# A nanobody against a Rhodococcus ATP-binding protein

The starting design is a nanobody that sits against a largely helical surface of its target, an ATP-binding protein from Rhodococcus (possibly a single domain of it).

Target: MANTASIDSALERTHPVVELRVRAEPGQLPVLRAVAAAIALQQGFDLDAVADVKLAIDEAGTRLITRAPQGATLSCRFQAMPPALRISASAPTVDGGLTADSRTFGWHVLNALADSVEVNVDESDEGSVTTIDVSLTDSSAVL

Starting nanobody: EVQLVESGGGVVQPGGSLRLSCVASRITSSISAPAWYRQTPGNQRDWLATIFARGKTLYADSVKGRFTVSRDNAKNTVYLQMNSLRPEDTALYYCRDYLNDYWGQGTLVTVSS

The two are predicted to dock like this:
């Protein structure tokens, strides 16, 4: 029986991951948007889908940046899984992280844009790390 | 830099309708997630509706079923159709480009008996 780590490795061999690491600062959001847009375009997303991808990464990044301690690194992983693009953004967070159940406008935006949004908070000896996983689909990209 | 200009506000009786327009200039592509807000004196701006680039819409519960947001990307214009207006809808209405955090000047809607 394959374990979770073995399954993840197989998926990465067939669907490579692009990983971007930036300082968790608002000034880095244009870089995140540019990279996300390039990946979505390469996958064949149309321009409206690319605009939504840029908004999704911007919103996910903003949620993490506002809770990150000074000097933290924001890590973003992009994986093309046609017809979907999977985005996983993570950073250390100071208030125990973010929850999926939120009344913030940004959470509603992410849930409206994406096919799925999940928020996970991992506790460790060194504090909390929050991960926001977003998947967006553009069926037109297959054609 | 984007400039947003709202129009279409005015005075209307309860039960009436108005259509607001928001025209964006100095933009090379569609407005990213344009949204409508309103503000009464002494209060924060309240979000009302958003239309995403792919046409998906999101509404505040207070206006769902009465207001409809739409867009015409060729004209860089976003619309808010407001039906069944009530006196509590009296406010200054703003258009916002959500991604770039640009706001218009607002257009006044007065619903009076």
């Amino acid at each position: 029986m394959a374990n979770t780590a073995s399954i993840d490795s197989a998926l990465e061999r067939t669907h490579p991951v692009v990983e971007l690491r930036v300082r968790a600062e608002p000034g880095q959001l244009p870089v995140l948007r540019a990279v996300a847009a390039a990946i979505a375009l390469q996958q064949g997303f149309d321009l409206d889908a690319v605009a939504d991808v840029k908004l999704a990464i911007d919103e996910a990044g903003t949620r993490l940046i506002t809770r990150a301690p000074q000097g933290a690194t924001l890590s973003c992983r992009f994986q093309a899984m046609p017809p979907a693009l999977r985005i996983s953004a993570s950073a250390p967070t100071v208030d125990g992280g973010l929850t999926a159940d939120s009344r913030t406008f940004g959470w509603h935006v992410l849930n409206a844009l994406a096919d799925s949004v999940e928020v996970n908070v991992d506790e460790s000896d060194e504090g909390s790390v929050t991960t926001i996983d977003v998947s967006l689909t553009d069926s037109s990209a297959v054609l | 830099e984007v400039q947003l200009v709202e129009s279409g506000g005015g005075v209307v009786q309860p039960g009436g309708s108005l259509r607001l327009s928001c025209v964006a200039s100095r933009i090379t592509s569609s407005i990213s997630a344009p949204a409508w807000y309103r503000q009464t004196p002494g209060n924060q701006r309240d979000w009302l509706a958003t239309i995403f680039a792919r046409g998906k819409t999101l509404y505040a519960d207070s206006v769902k079923g009465r207001f409809t947001v739409s867009r015409d990307n060729a004209k860089n214009t976003v619309y808010l159709q407001m039906n069944s207006l009530r006196p509590e809808d009296t406010a200054l209405y703003y258009c916002r480009d959500y991604l770039n955090d640009y706001w218009g000047q607002g257009t006044l809607v007065t619903v009076s008996s």

Numbering runs sequentially along each chain, with no antibody scheme. Every structure and binding verdict here comes from computation, not experiment.

The nanobody's CDR2 loop spans a hydrophobic patch around target L55 and V109 and an acidic edge around target D48 and D52. CDR1 and CDR3 also touch target L55, while framework residue W47 rests on target F105. All swaps are in the nanobody, and each variant is compared with the parent, the best design so far.

## The hydrophobic patch and its neighbours

Problem: In CDR3, Y98 touches target L55 and F105 and hydrogen-bonds to E59, while L99 meets target R33, L55 and D58. Will the target be bound less tightly after Y98H+L99Y?

Solution: No, about equally tightly, by prediction. H98 keeps target L55 and hydrogen-bonds to D58 instead, and Y99 lies against target R33 and D58. This corner seems to accept more than one arrangement.

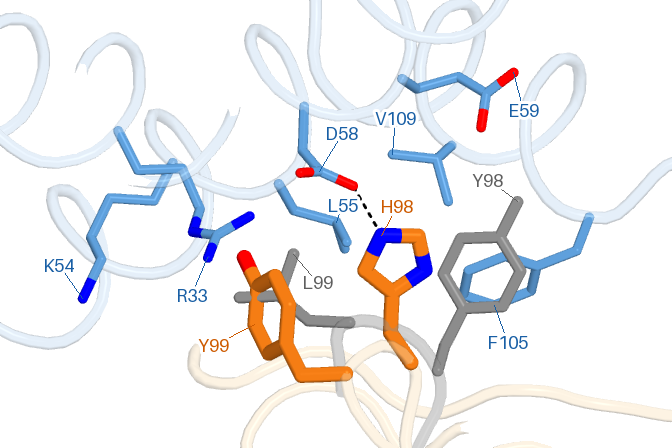
Y98H+L99Y near target R33, L55, D58 and E59, with old side chains gray, new ones orange and target residues blue. Each close-up shows one of several predicted models, with close polar atoms joined by dashes; only those that persist from model to model count as bonds in the text.

Problem: F52 in CDR2 nestles among target L55, V109, A112 and L113, and L99 also leans on target L55. Is F52L+L99I an upgrade?

Solution: No, a predicted downgrade, with no reliable placement on the target. Both swaps stay hydrophobic, so shape may matter as well as greasiness.

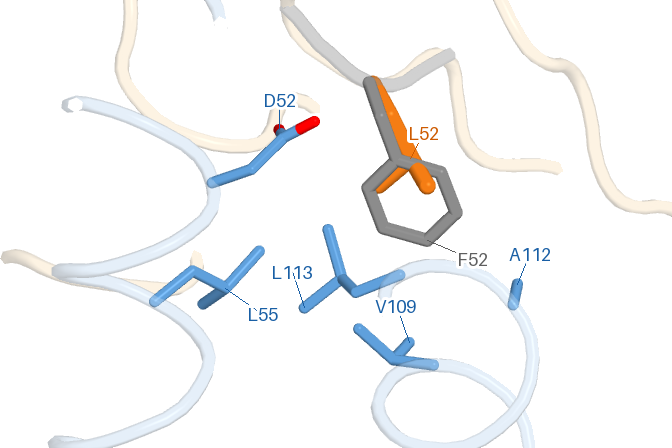
F52L beside target L55, V109, A112 and L113.

Problem: Neither S30 nor S32 in CDR1 touches the target consistently. Does S30G+S32D impair binding?

Solution: No, modelled binding is left intact. G30 and D32 find no lasting partners either, which probably explains the lack of effect.

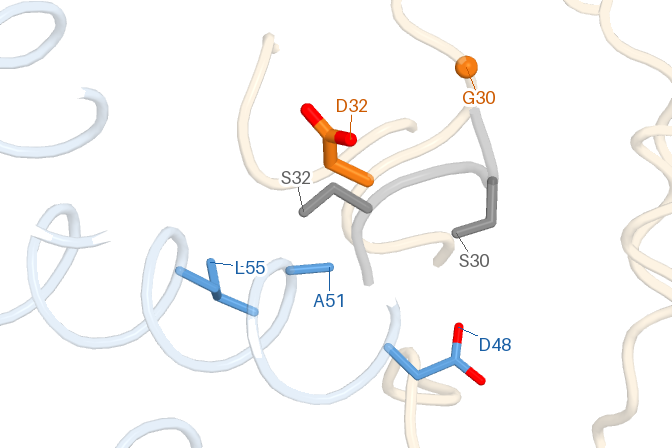
S30G+S32D near target D48, A51 and L55.

Problem: F52 covers the hydrophobic patch, and its CDR2 neighbour L58 touches target H108 and A112. How's binding affected by F52Y+L58M?

Solution: Very negatively, the prediction says, and the complex becomes uncertain. Tyrosine's hydroxyl may be costly to bury among nonpolar side chains, though M58 could share the blame.

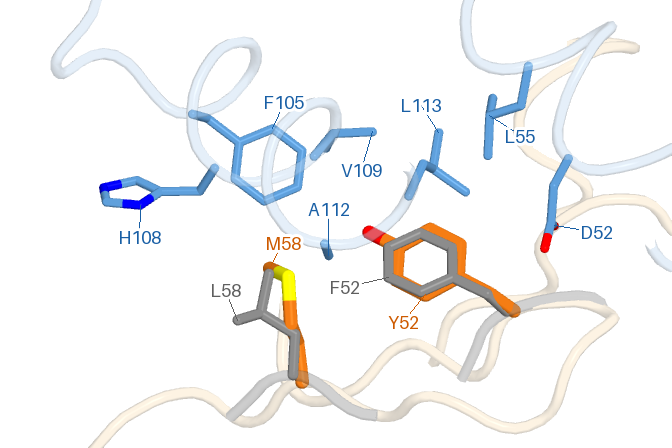
F52Y+L58M with target L55, H108, V109, A112 and L113.

Problem: K56 in CDR2 rests on target A112 and hydrogen-bonds to its backbone, while Y98 contacts target L55, E59 and F105. Will the target be bound less tightly after K56V+Y98N?

Solution: Yes, less tightly is the expectation, and no dependable pose emerges. Valine cannot replace lysine's side-chain hydrogen bond, and asparagine offers target L55 little nonpolar surface. Either could matter.

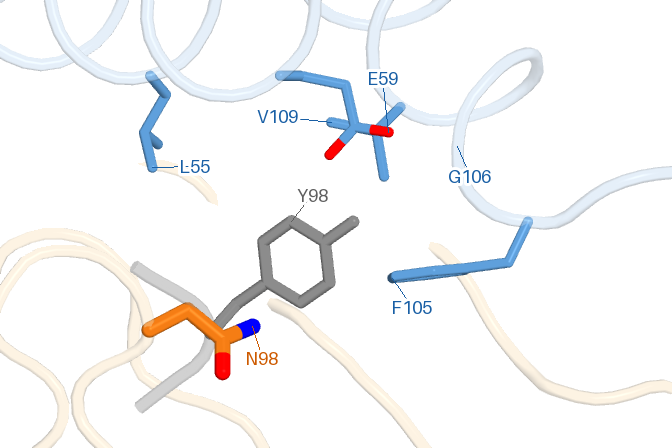
Y98N near target L55, E59 and F105.

Problem: F52 and Y98 both lean on target L55, from different loops. Is F52N+Y98M an upgrade?

Solution: No, a large computed downgrade, without a trustworthy pose. Putting a small polar amide on the hydrophobic patch is a plausible cause, but M98's part is unknown.

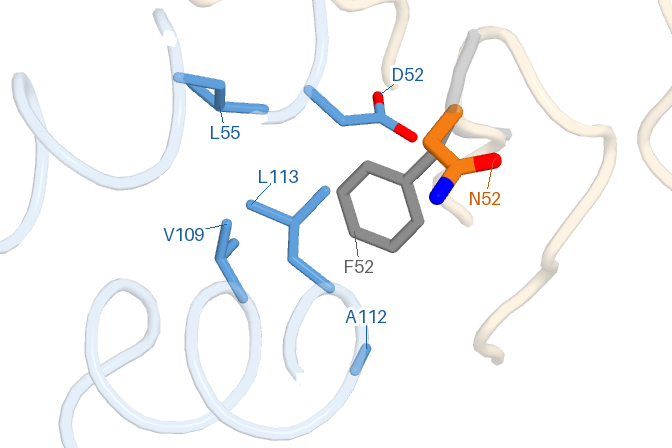
F52N, laid onto the parent's pose, beside target L55, V109, A112 and L113.

Problem: F52 sits on the patch, and L99 lies by target R33, L55 and D58. Does F52I+L99W impair binding?

Solution: Yes, predicted binding is badly impaired, and the nanobody's position is unclear. Branched isoleucine may fit poorly where a flat ring lay, or tryptophan may crowd CDR3.

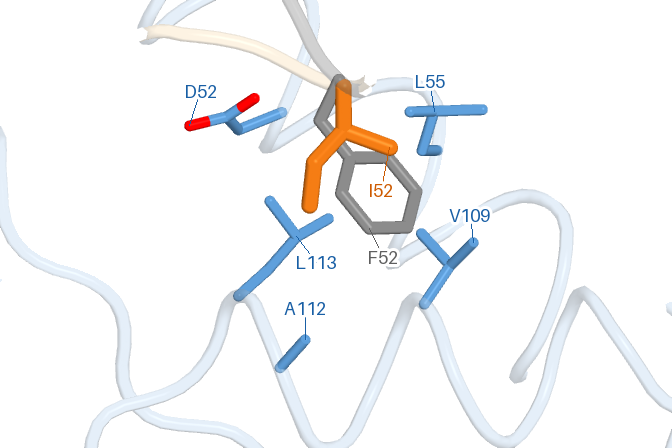
F52I beside target L55, V109, A112 and L113.

Problem: S32 has no regular partner, while A53 in CDR2 touches target D48 and hydrogen-bonds through its backbone to target D52. How's binding affected by S32I+A53S?

Solution: It isn't, really, in the model. I32 only grazes target A51 and K54, and S53 repeats alanine's contacts, so little seems to be gained or lost.

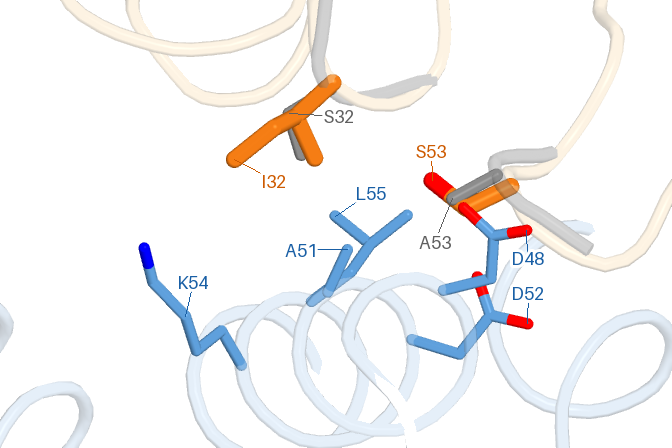
S32I+A53S near target D48, A51, D52 and K54.

Problem: A33 in CDR1 touches target L55, as does L99, which also reaches target R33 and D58. Will the target be bound less tightly after A33M+L99V?

Solution: Yes, the computed grip is weaker. M33 extends to target F105 and V109, but V99 only brushes L55. The shorter valine may lose more than methionine adds, or methionine may itself be too bulky.

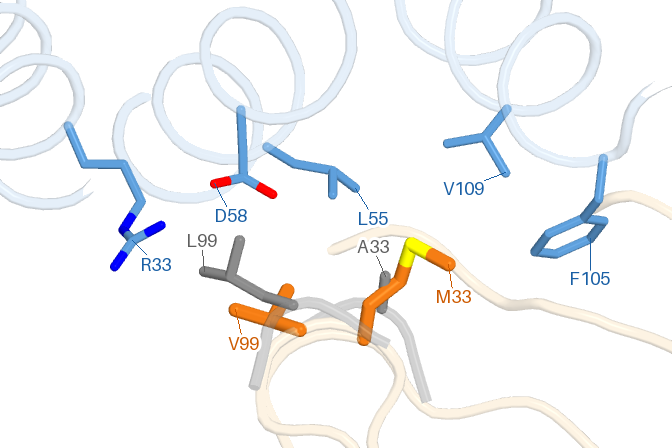
A33M+L99V with target R33, L55, D58, F105 and V109.

Problem: F52 and L99 each present a purely nonpolar side chain to target L55. Is F52Y+L99H an upgrade?

Solution: No, a steep predicted downgrade, with no convincing pose. Tyrosine at 52 has now fared badly with different companions, which casts suspicion on its hydroxyl without isolating it.

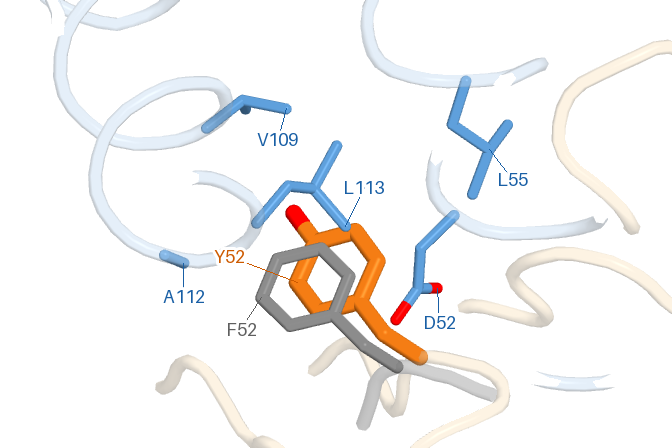
F52Y beside target L55, V109, A112 and L113.

## CDR1 and CDR2 along the acidic edge

Problem: R54 in CDR2 lies against target D48 and A49, forms a salt bridge with D52, and hydrogen-bonds to the backbone of target L113 and T137. Does R54M impair binding?

Solution: No, it improves predicted binding and becomes the parent. M54 stays against target D48, A49 and D52, adds D138, and makes a backbone hydrogen bond to D52. Arginine's polar links disappear, and K56 stops packing against target A112. Perhaps those links did not repay the cost of stripping water from a charged group, while methionine fills the space more cheaply.

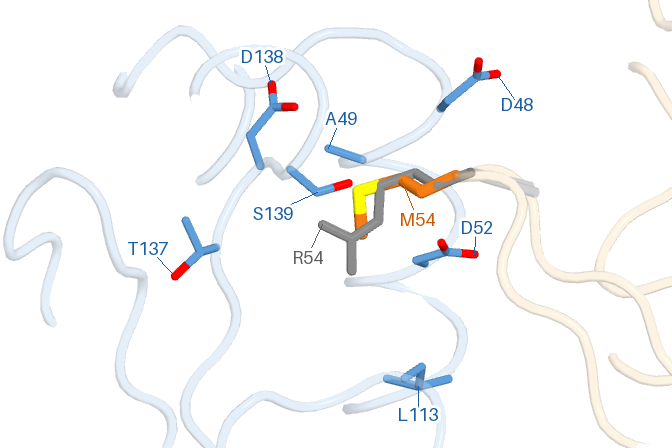
R54M among target D48, A49, D52, L113, T137 and D138.

Problem: Little A33 touches only target L55. How's binding affected by A33Y?

Solution: Negatively, according to the model. Y33 touches target A51 and L55 and hydrogen-bonds to the A51 and D52 backbone and the D52 side chain. These added contacts don't explain the decline, though A33M also belonged to a weaker variant, hinting at limited room.

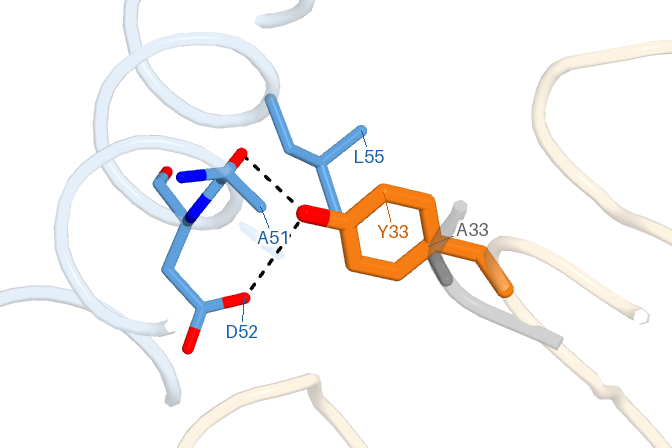
A33Y with target A51, D52 and L55.

Problem: The parent's S30 and S32 still have no steady hold on the target. Will the target be bound less tightly after S30R+S32E?

Solution: No, more tightly by prediction, and this pair joins the parent. R30 forms a salt bridge with target D48, while E32 touches target A51 and pairs with K54. Nanobody L58 loses target A112. Long, complementary charges apparently reach partners that the earlier G30 and shorter D32 missed, though neither swap can claim the gain alone.

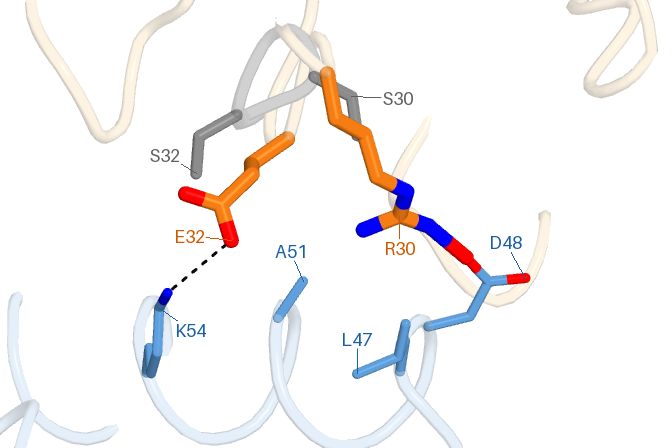
S30R+S32E near target L47, D48, A51 and K54.

Problem: E32 now pairs with target K54 and touches A51, while A53 sits against target D48 and bonds to D52. Is E32Y+A53E an upgrade?

Solution: No, a modelled downgrade. Y32 keeps target A51 but loses the salt bridge, and E53 brings its negative charge close to target D48. Both changes look electrostatically unfavorable. Elsewhere, nanobody L58 trades target V109 for A112, and L99 loses target D58.

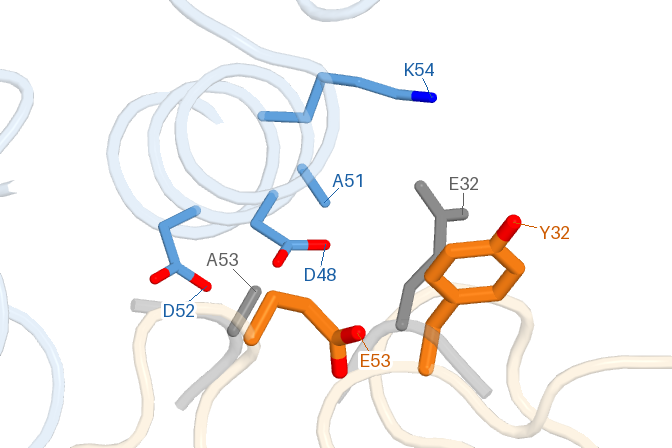
E32Y+A53E with target D48, A51, D52 and K54.

## Where the edge meets the patch

Problem: A53 touches target D48 and bonds to D52, while Y98 contacts target L55, F105 and E59. Does A53G+Y98L impair binding?

Solution: No, computed binding improves, making this the parent. G53 retains the backbone hydrogen bond to target D52, L98 touches only target L55, and both G53 and M54 are clear of target D48. The sparser contacts don't explain the gain, although glycine may let CDR2 settle more comfortably.

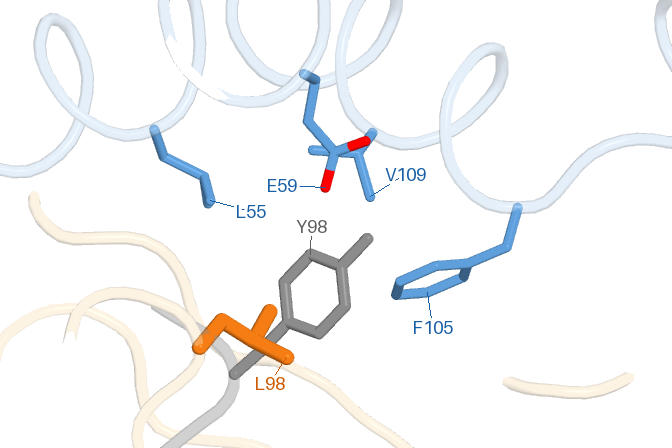
Y98L near target L55, E59, F105 and V109.

Problem: R30 rests on target L47 and pairs with D48, and F52 still occupies the patch. How's binding affected by R30Y+F52R?

Solution: Very negatively in the prediction, which yields no credible pose. The swaps remove a salt-bridging arginine and put a charge where the target is nonpolar, and both probably cost something.

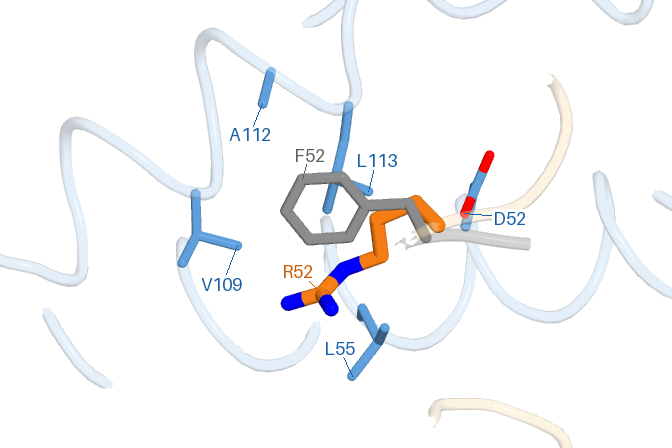
F52R beside target L55, V109, A112 and L113.

Problem: G53 and M54 both hydrogen-bond through their backbones to target D52, and M54 also touches target A49, T137 and D138. Will the target be bound less tightly after G53S+M54R?

Solution: Yes, less tightly, as modelled, so the parent stays. S53 touches target D48 and R54 recovers its original salt bridge and hydrogen bonds, but both backbone bonds to target D52 vanish. This agrees with the earlier preference for methionine, though serine may contribute.

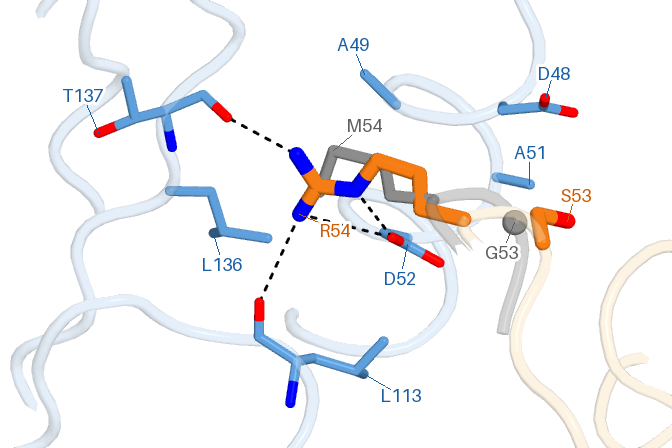
G53S+M54R near target D48, A49, D52, L113 and T137.

## The whole interface

The best design carries S30R+S32E+A53G+R54M+Y98L. Its predicted binding is far better than the start's, and its interface is modelled with confidence.

Final nanobody: EVQLVESGGGVVQPGGSLRLSCVASRITSRIEAPAWYRQTPGNQRDWLATIFGMGKTLYADSVKGRFTVSRDNAKNTVYLQMNSLRPEDTALYYCRDLLNDYWGQGTLVTVSS

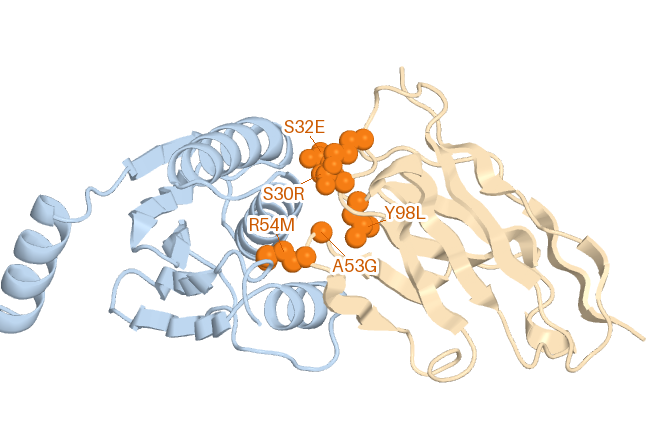
The final complex, with the target pale blue, the nanobody pale orange and side chains that differ from the start as orange spheres.

The predictions favor phenylalanine at nanobody position 52, covering target L55, V109, A112 and L113. Every variant replacing it lost a reliable pose, although each carried another swap. Around it, the best design has leucines at 98 and 99 against target L55, W47 on target F105, L58 on target H108 and V109, and K56 bonded to the target's A112 backbone.

At the edge, they favor long, complementary charges in CDR1: arginine at 30 for target D48 and glutamate at 32 for target K54. In CDR2 they prefer methionine over arginine at 54, with glycine at 53 in the best combination, both offering backbone hydrogen bonds to target D52.

They argue against bulk at 33, an acid at 53, and polar or aliphatic replacements for F52. Extra hydrogen bonds and salt bridges do not guarantee better predicted binding to this target.